Designing a Minibinder Against a Bacterial CHRD Domain-Containing Protein

How does a small helical protein hold a surface made largely of proline-rich loops and a few greasy strand residues? That is the problem posed by this site on a bacterial CHRD domain-containing protein. Prolines offer nonpolar surface but no backbone NH to bond with, so a binder has to combine nonpolar contact with well-placed polar groups.

Target sequence: MLSARRLSSAISMVVAAGLVSTVTAWAEGPRRGHADLNGFGENPTLSSPAFGNLDVKISKDGGSLEYVLTYDGLPTSVLFAHIHLGRPAINGGVMVFLCTNSPAPPGPPVPPPCPQVGGTVSGVLTAADVIGPSTQGVSAGEFAEFIRALRASAAYGNVHTAAFPGGEIRGQVTFRDRHDDD

The binder is a minibinder of 68 residues, built from three helices.

Starting binder sequence: DVYEKLLDAARRAYEAGNEERAILYASLASYFEIFGPDQPSGSPKQRRKFREFVEEHRDEVERVLRED

A model of the two together, with the target as the first chain:
Amino acid sequence: MLSARRLSSAISMVVAAGLVSTVTAWAEGPRRGHADLNGFGENPTLSSPAFGNLDVKISKDGGSLEYVLTYDGLPTSVLFAHIHLGRPAINGGVMVFLCTNSPAPPGPPVPPPCPQVGGTVSGVLTAADVIGPSTQGVSAGEFAEFIRALRASAAYGNVHTAAFPGGEIRGQVTFRDRHDDD
Amino acid sequence: DVYEKLLDAARRAYEAGNEERAILYASLASYFEIFGPDQPSGSPKQRRKFREFVEEHRDEVERVLRED
């Protein structure tokens, strides 16, 4: 009767290292996103002369997001602009403000004013800028979940105006699948 | 329902040429959508600022809600 009961206990440490590496690689995803905003992207669909672009860049550490919002052709006063949690043709709650002209702006942090007529507004978002939507499973301050939604093409940019206070131009944010995100 | 009534009031104020009231009603509508009791998003500090803003305009909000 041969006994093979002597087992090496050199186990487990390799498995733990492998799991950490897998999680880290998944969390770093693509960093640059873009949305084309127009009235045909709205819900309900609008025929608007206006158009816009939203460009976003996630920092290398994943802790901040730079954005540039440009728009023109809006016939009436600009109220505010957001990123919402929703797929195409579905309305969802506000995750962040990009700019606001409201008389009682949210904050801190306080979003920048929106250019009237047309122009460009830019800024840097962090966890403090994420406000929700809690009913869709995003809590205030959940920056990683905000980024995850953006990378999943589950978020859209939106500009609201006096004529269309529910939104005039809208577009889904999509990320390029590139090696260095450039 | 509060969100939709305030949005509709914003549109009507805009069509009547009262852009200041249109902006006010649209701002209130947006804030009810974000911070209201049915969707309590935002930080506690942001929700307190929301309640202060609504209280500042309580008569206007109540008037809009009664128009239905």

On the target, L79, F80, H82 and F97 lie in strands. Around them run loops containing T76, S77, N101, S102, P103, A104, P106, G107, P108, I131, S134, T135, A162, A163 and P165. In the starting complex, binder helix 1 lies near A162, A163 and P165. Helix 2 crosses the strands, with I23 against L79 and I34 against V94, F97 and I131. The loop before helix 3 reaches S134 and T135, and F53 on helix 3 meets P103 and A104.

All structures here are computed, and every change in binding is a model's forecast, not a laboratory observation. Each variant below is compared with the running best, which at first is the starting design. Try to answer each question before reading on.

1. Is binding lost with I23M? I23 sits on binder helix 2, where it rests against the target's L79. The mutation replaces a branched nonpolar side chain with a longer, unbranched one.
Result: No, predicted binding is preserved, and the running best stays as it is. M23 keeps L79 and also reaches N101, while Y31 elsewhere on the binder loses its contact with P106. Both side chains are nonpolar and similar in bulk, which probably explains why the exchange is neutral.

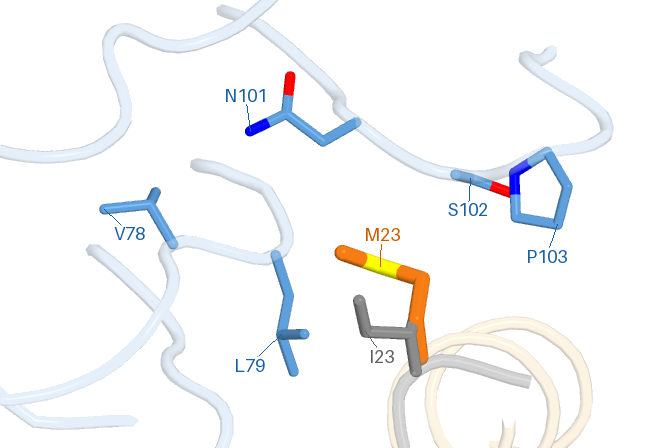
Close-up of I23M, with the old side chain in gray, the new one in orange and target residues V78, L79, N101, S102 and P103 in blue. Here and below, any dashes link polar atoms that lie close in one sampled model; some don't hold up in repeat predictions, and the text doesn't count them.

2. Predict the direction in which A10V shifts affinity for the target. A10 is on binder helix 1, facing the target but making no steady contact with it. Valine is larger and still nonpolar.
Result: Neither direction; affinity is likely unchanged, and A10 is kept. V10 does touch A162 and P165. Elsewhere, A26 meets L79 and the K49 side chain hydrogen-bonds to the backbone of G107. These look like gains, yet the prediction doesn't reward them, and the contacts don't say why.

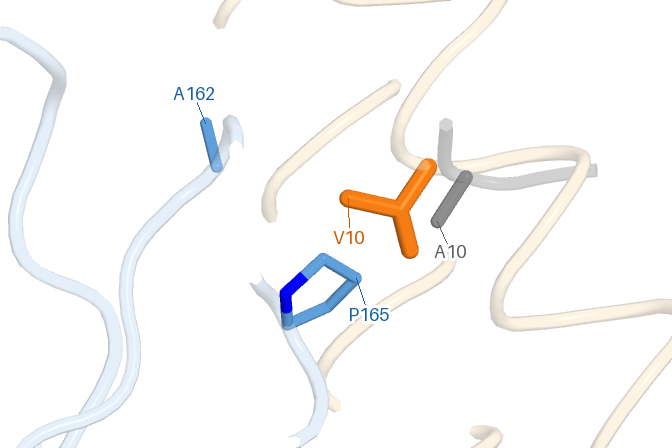
Close-up of A10V, with target residues A162 and P165.

3. If Y14F went into the binder, would the complex with the target be more or less stable? Y14, on binder helix 1, lays its ring against T76, A162 and A163. The mutation keeps the ring and removes its hydroxyl.
Result: More stable, by prediction, and plainly so. F14 joins the running best. It touches the same three target residues, so the contacts alone don't account for the gain. The old hydroxyl made no hydrogen bond to the target in the model, so a slightly smaller ring without it may simply suit this patch better.

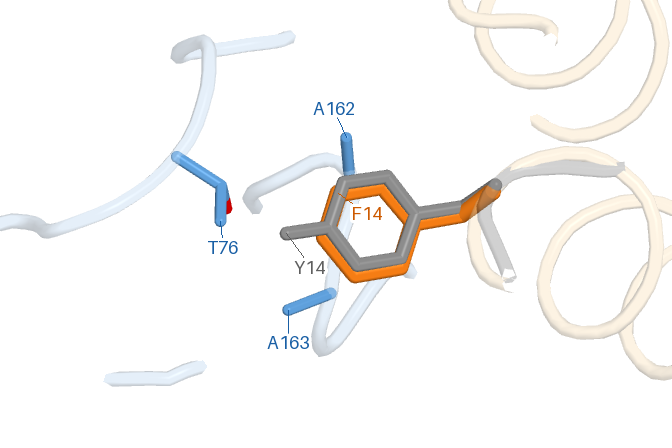
Close-up of Y14F, with target residues T76, A162 and A163.

4. Where does the Q46L variant land relative to the running best? Q46 is on binder helix 3, near G107, P108 and I131, but with only marginal contact. Leucine is similar in size but has no polar group.
Result: Far below it, in the model's estimate, so Q46 stays. L46 gains a contact with P106, and A10 now meets P165, so nothing in the contacts explains so large a drop. One possibility is that this position needs a polar side chain, even though Q46 makes no hydrogen bond to the target here.

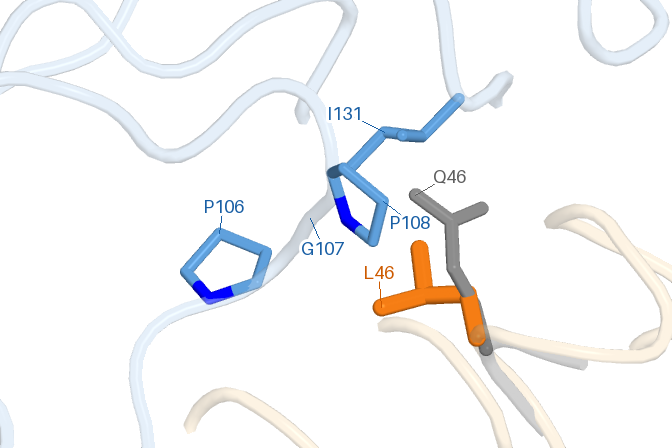
Close-up of Q46L, with target residues P106, G107, P108 and I131.

5. Is binding lost with S30D? S30 is on binder helix 2 and touches the target's F80. The mutation puts a negatively charged side chain where a small, neutral one was.
Result: No, it's gained: predicted binding is plainly better, and D30 is carried forward. D30 still touches F80 and adds a hydrogen bond to H82, while A10 comes into contact with P165. The new bond is the likeliest reason, since an acidic side chain is a good partner for histidine.

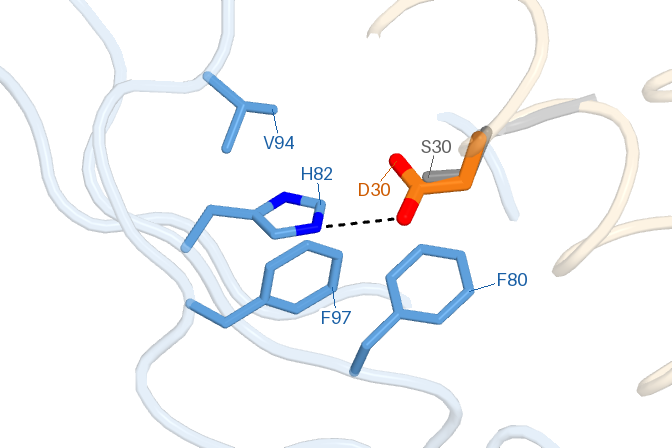
Close-up of S30D, with target residues F80, H82, V94 and F97.

6. Predict the direction in which A10S shifts affinity for the target. In the running best, A10 on binder helix 1 touches P165. Serine adds a hydroxyl and very little bulk.
Result: Neither direction; affinity is likely unchanged, and the running best keeps A10. S10 still touches P165, though Y31 no longer packs against A104. One small side chain has replaced another, which probably leaves this edge of the interface much as it was.

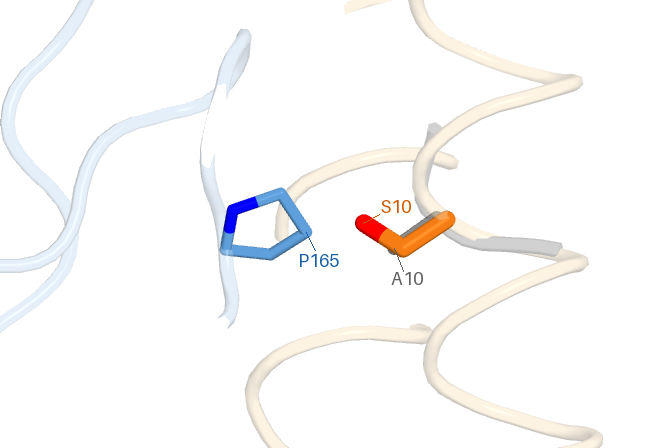
Close-up of A10S, with target residue P165.

7. If R11I went into the binder, would the complex with the target be more or less stable? R11, on binder helix 1, rests on P165, and its side chain hydrogen-bonds to the backbone of A163. Isoleucine is nonpolar and can't make that bond.
Result: About equally stable, according to the prediction, so R11 remains. I11 keeps P165 but gives up the hydrogen bond, and A10 loses its own contact with P165. The bond to A163 therefore seems to contribute little overall, perhaps because nonpolar contact with P165 survives without it.

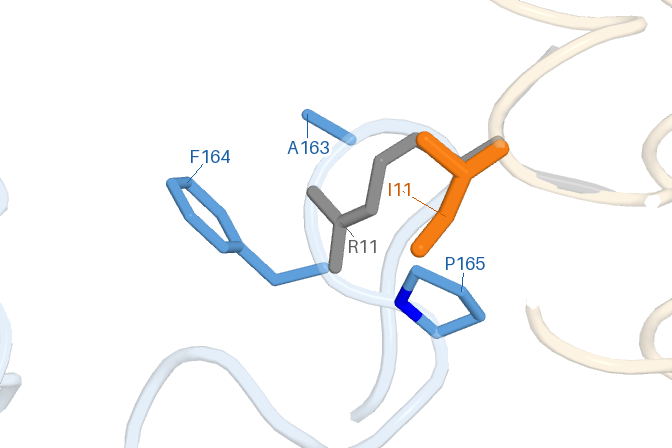
Close-up of R11I, with target residues A163, F164 and P165.

8. Where does the Q46H variant land relative to the running best? Q46 on binder helix 3 now touches G107. Histidine brings a ring but remains polar.
Result: On par, as modelled, and Q46 is retained. H46 touches I131 instead of G107. Set beside the steep predicted loss with L46, this fits the idea that position 46 favors a polar side chain and is less particular about its shape.

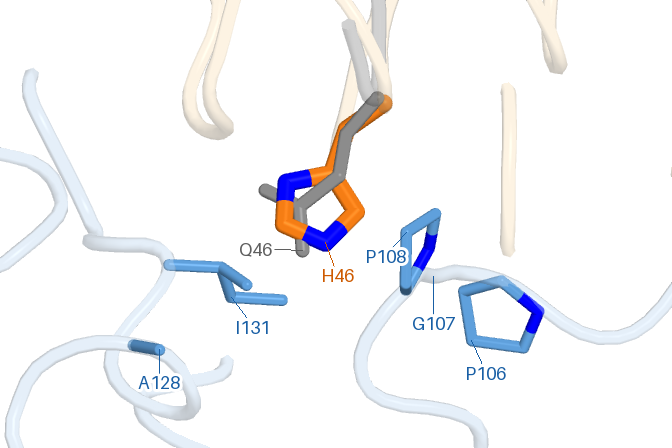
Close-up of Q46H, with target residues P106, G107, P108, A128 and I131.

9. Is binding lost with S43T? S43 lies in the binder loop before helix 3, at the margin of the interface, with only slight contact with A140. Threonine keeps the hydroxyl and adds a methyl group.
Result: No, it's gained: the model expects plainly better binding, and T43 enters the running best. Its own contact with A140 is as slight as before. The one new contact is P37 against T135, elsewhere in the binder. That may help, but the contacts don't really explain the improvement.

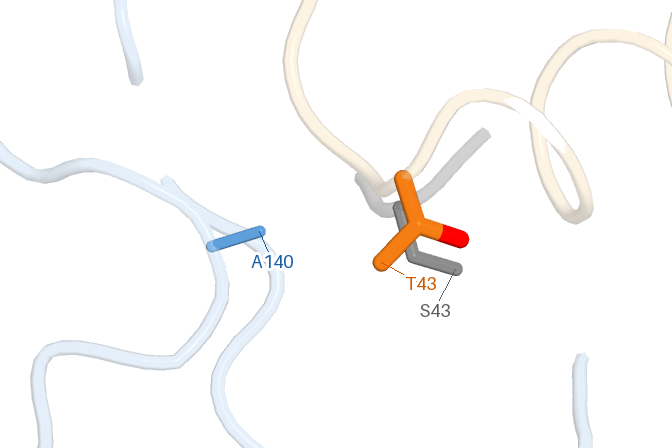
Close-up of S43T, with target residue A140.

10. Predict the direction in which D38E shifts affinity for the target. D38 is in the same binder loop and has no steady contact with the target. Glutamate has the same charge on a slightly longer side chain.
Result: Neither direction; affinity is likely unchanged, and D38 stays. E38 makes no steady contact either. With the charge kept and no target residue engaged, there is little reason to expect a shift.

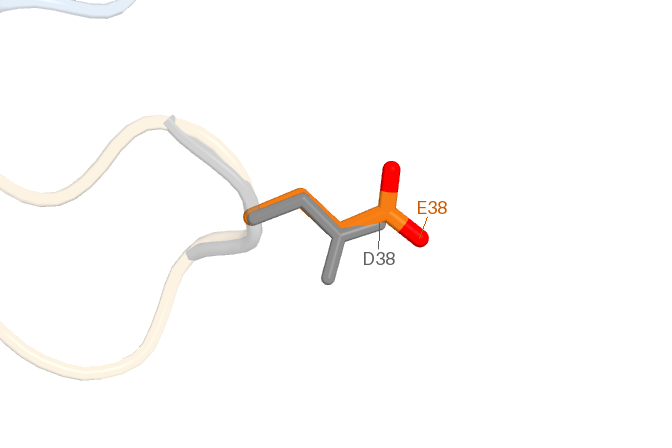
Close-up of D38E, where no target residue is close enough to be drawn.

11. If K45V went into the binder, would the complex with the target be more or less stable? K45, at the start of binder helix 3, lies against P108. Valine is shorter and uncharged.
Result: About equally stable, by prediction, so K45 is kept. V45 hardly reaches P108, while neighboring Q46 picks up G107. Neither the positive charge nor the full contact with P108 appears to be essential here.

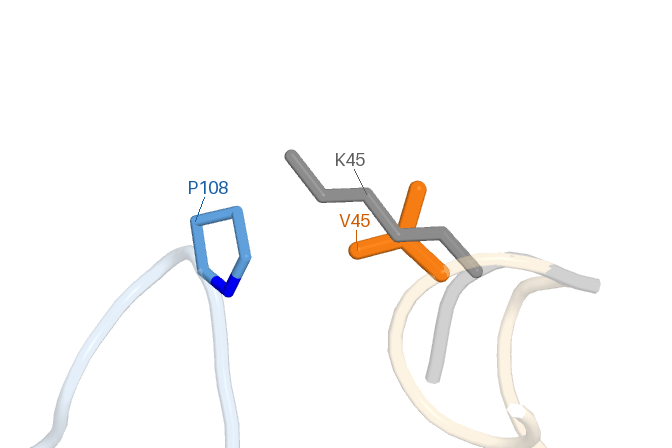
Close-up of K45V, with target residue P108.

12. Where does the S41G variant land relative to the running best? S41 is in the binder loop, and its side chain hydrogen-bonds to the backbone of the target's S134. Glycine has no side chain beyond a hydrogen.
Result: Below it; predicted binding is plainly weaker, and S41 remains. G41 has only a slight contact with I131, and the bond to S134 is gone. F53 gains P103, but I23 loses N101 and P103, and A26 loses F80. The missing hydrogen bond is a likely cause, though the changes on helix 2 may add to it.

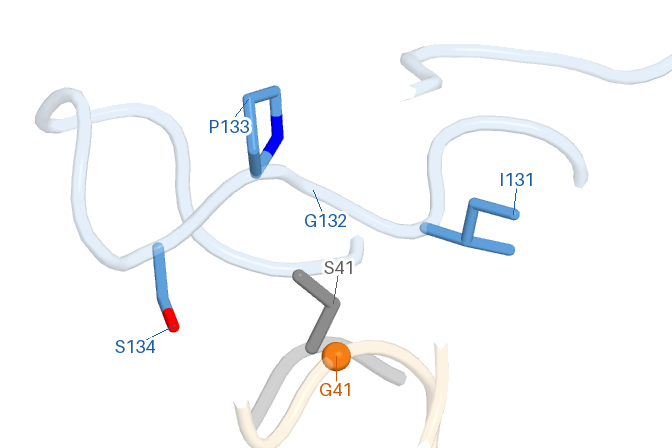
Close-up of S41G, with target residues I131, G132, P133 and S134.

13. Is binding lost with F14H? F14, part of the running best on binder helix 1, covers T76, A162 and A163. Histidine is also aromatic, but its ring is smaller and more polar.
Result: No, it's preserved in the prediction, and F14 stays. H14 touches the same three residues. A compact aromatic ring seems to be enough at this position, and the extra polarity carries no visible cost.

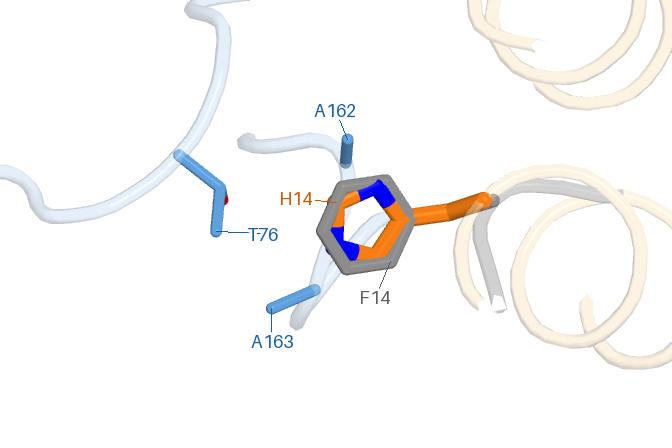
Close-up of F14H, with target residues T76, A162 and A163.

14. Predict the direction in which Q39L shifts affinity for the target. Q39, in the binder loop, lies beside S134 and T135 with only light contact. Leucine trades its polar end for a greasy one.
Result: Downward; affinity likely drops, and plainly, so Q39 is retained. L39 rests more firmly on T135, yet P37 loses that same residue and I23 loses P103. A nonpolar side chain is probably a poor match for a spot lined by two hydroxyl-bearing residues.

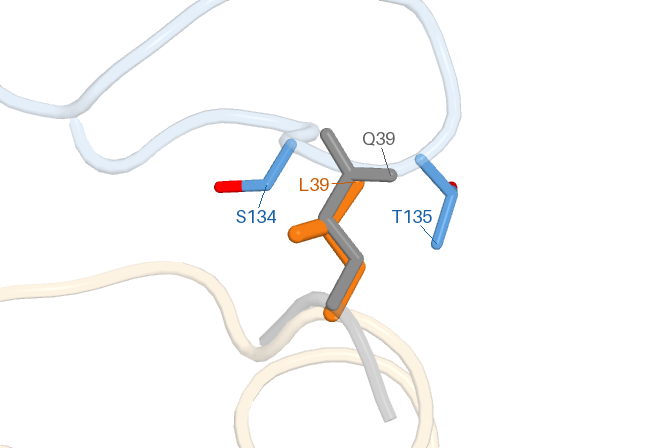
Close-up of Q39L, with target residues S134 and T135.

15. If K45R went into the binder, would the complex with the target be more or less stable? K45 on binder helix 3 touches P108. Arginine is bulkier and carries the same positive charge.
Result: About equally stable, as computed, and K45 stays. R45 keeps the contact with P108. Charge and contact are both retained, so a neutral outcome is unsurprising.

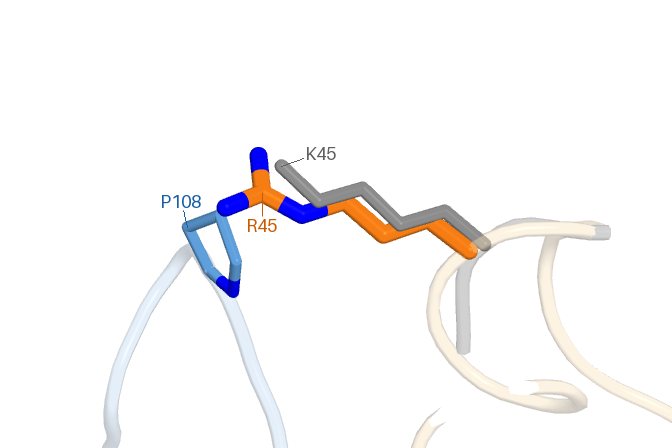
Close-up of K45R, with target residue P108.

The overall best is the running best after S43T, carrying Y14F, S30D and S43T together. Its predicted binding is far better than that of the starting design.

Final binder sequence: DVYEKLLDAARRAFEAGNEERAILYASLADYFEIFGPDQPSGTPKQRRKFREFVEEHRDEVERVLRED

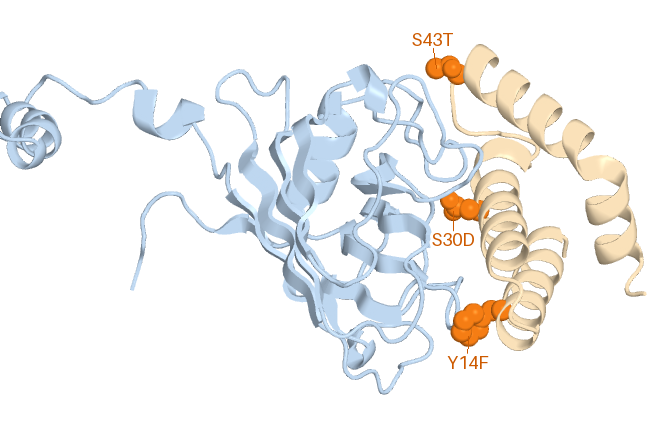
The whole final complex, with the target in pale blue, the binder in pale orange and the side chains that differ from the start as orange spheres.

What does this target want from a binder? The predictions favor a nonpolar core on helix 2: I34 against V94, F97 and I131, and I23 near L79, where methionine also serves. On helix 1, position 14 favors a compact aromatic ring over T76, A162 and A163; phenylalanine and histidine come out level, and both lack tyrosine's hydroxyl. At position 30, an acidic side chain that can bond to H82 is preferred to serine.

Polar anchors matter too. S41 should keep the side chain that bonds to the backbone of S134. In the final model, E19 bonds to S77, S27 to S102, and Y31 to the backbone of A104, while G42 pairs backbone to backbone with I131. None of these four was varied, so keeping them is prudent, not proven necessary.

What should be avoided? Leucine at position 46 is the costliest choice predicted here, and leucine at 39 also weakens binding, so greasy side chains in these two places are poor bets even when they add a contact. Threonine at 43 is favored for reasons the contacts leave open. Positions 10, 11, 38 and 45 tolerate the changes tried, which makes them reasonable places to adjust other properties. The broader lesson is that a new contact isn't automatically a gain: its chemistry and its effect on neighboring residues matter as well.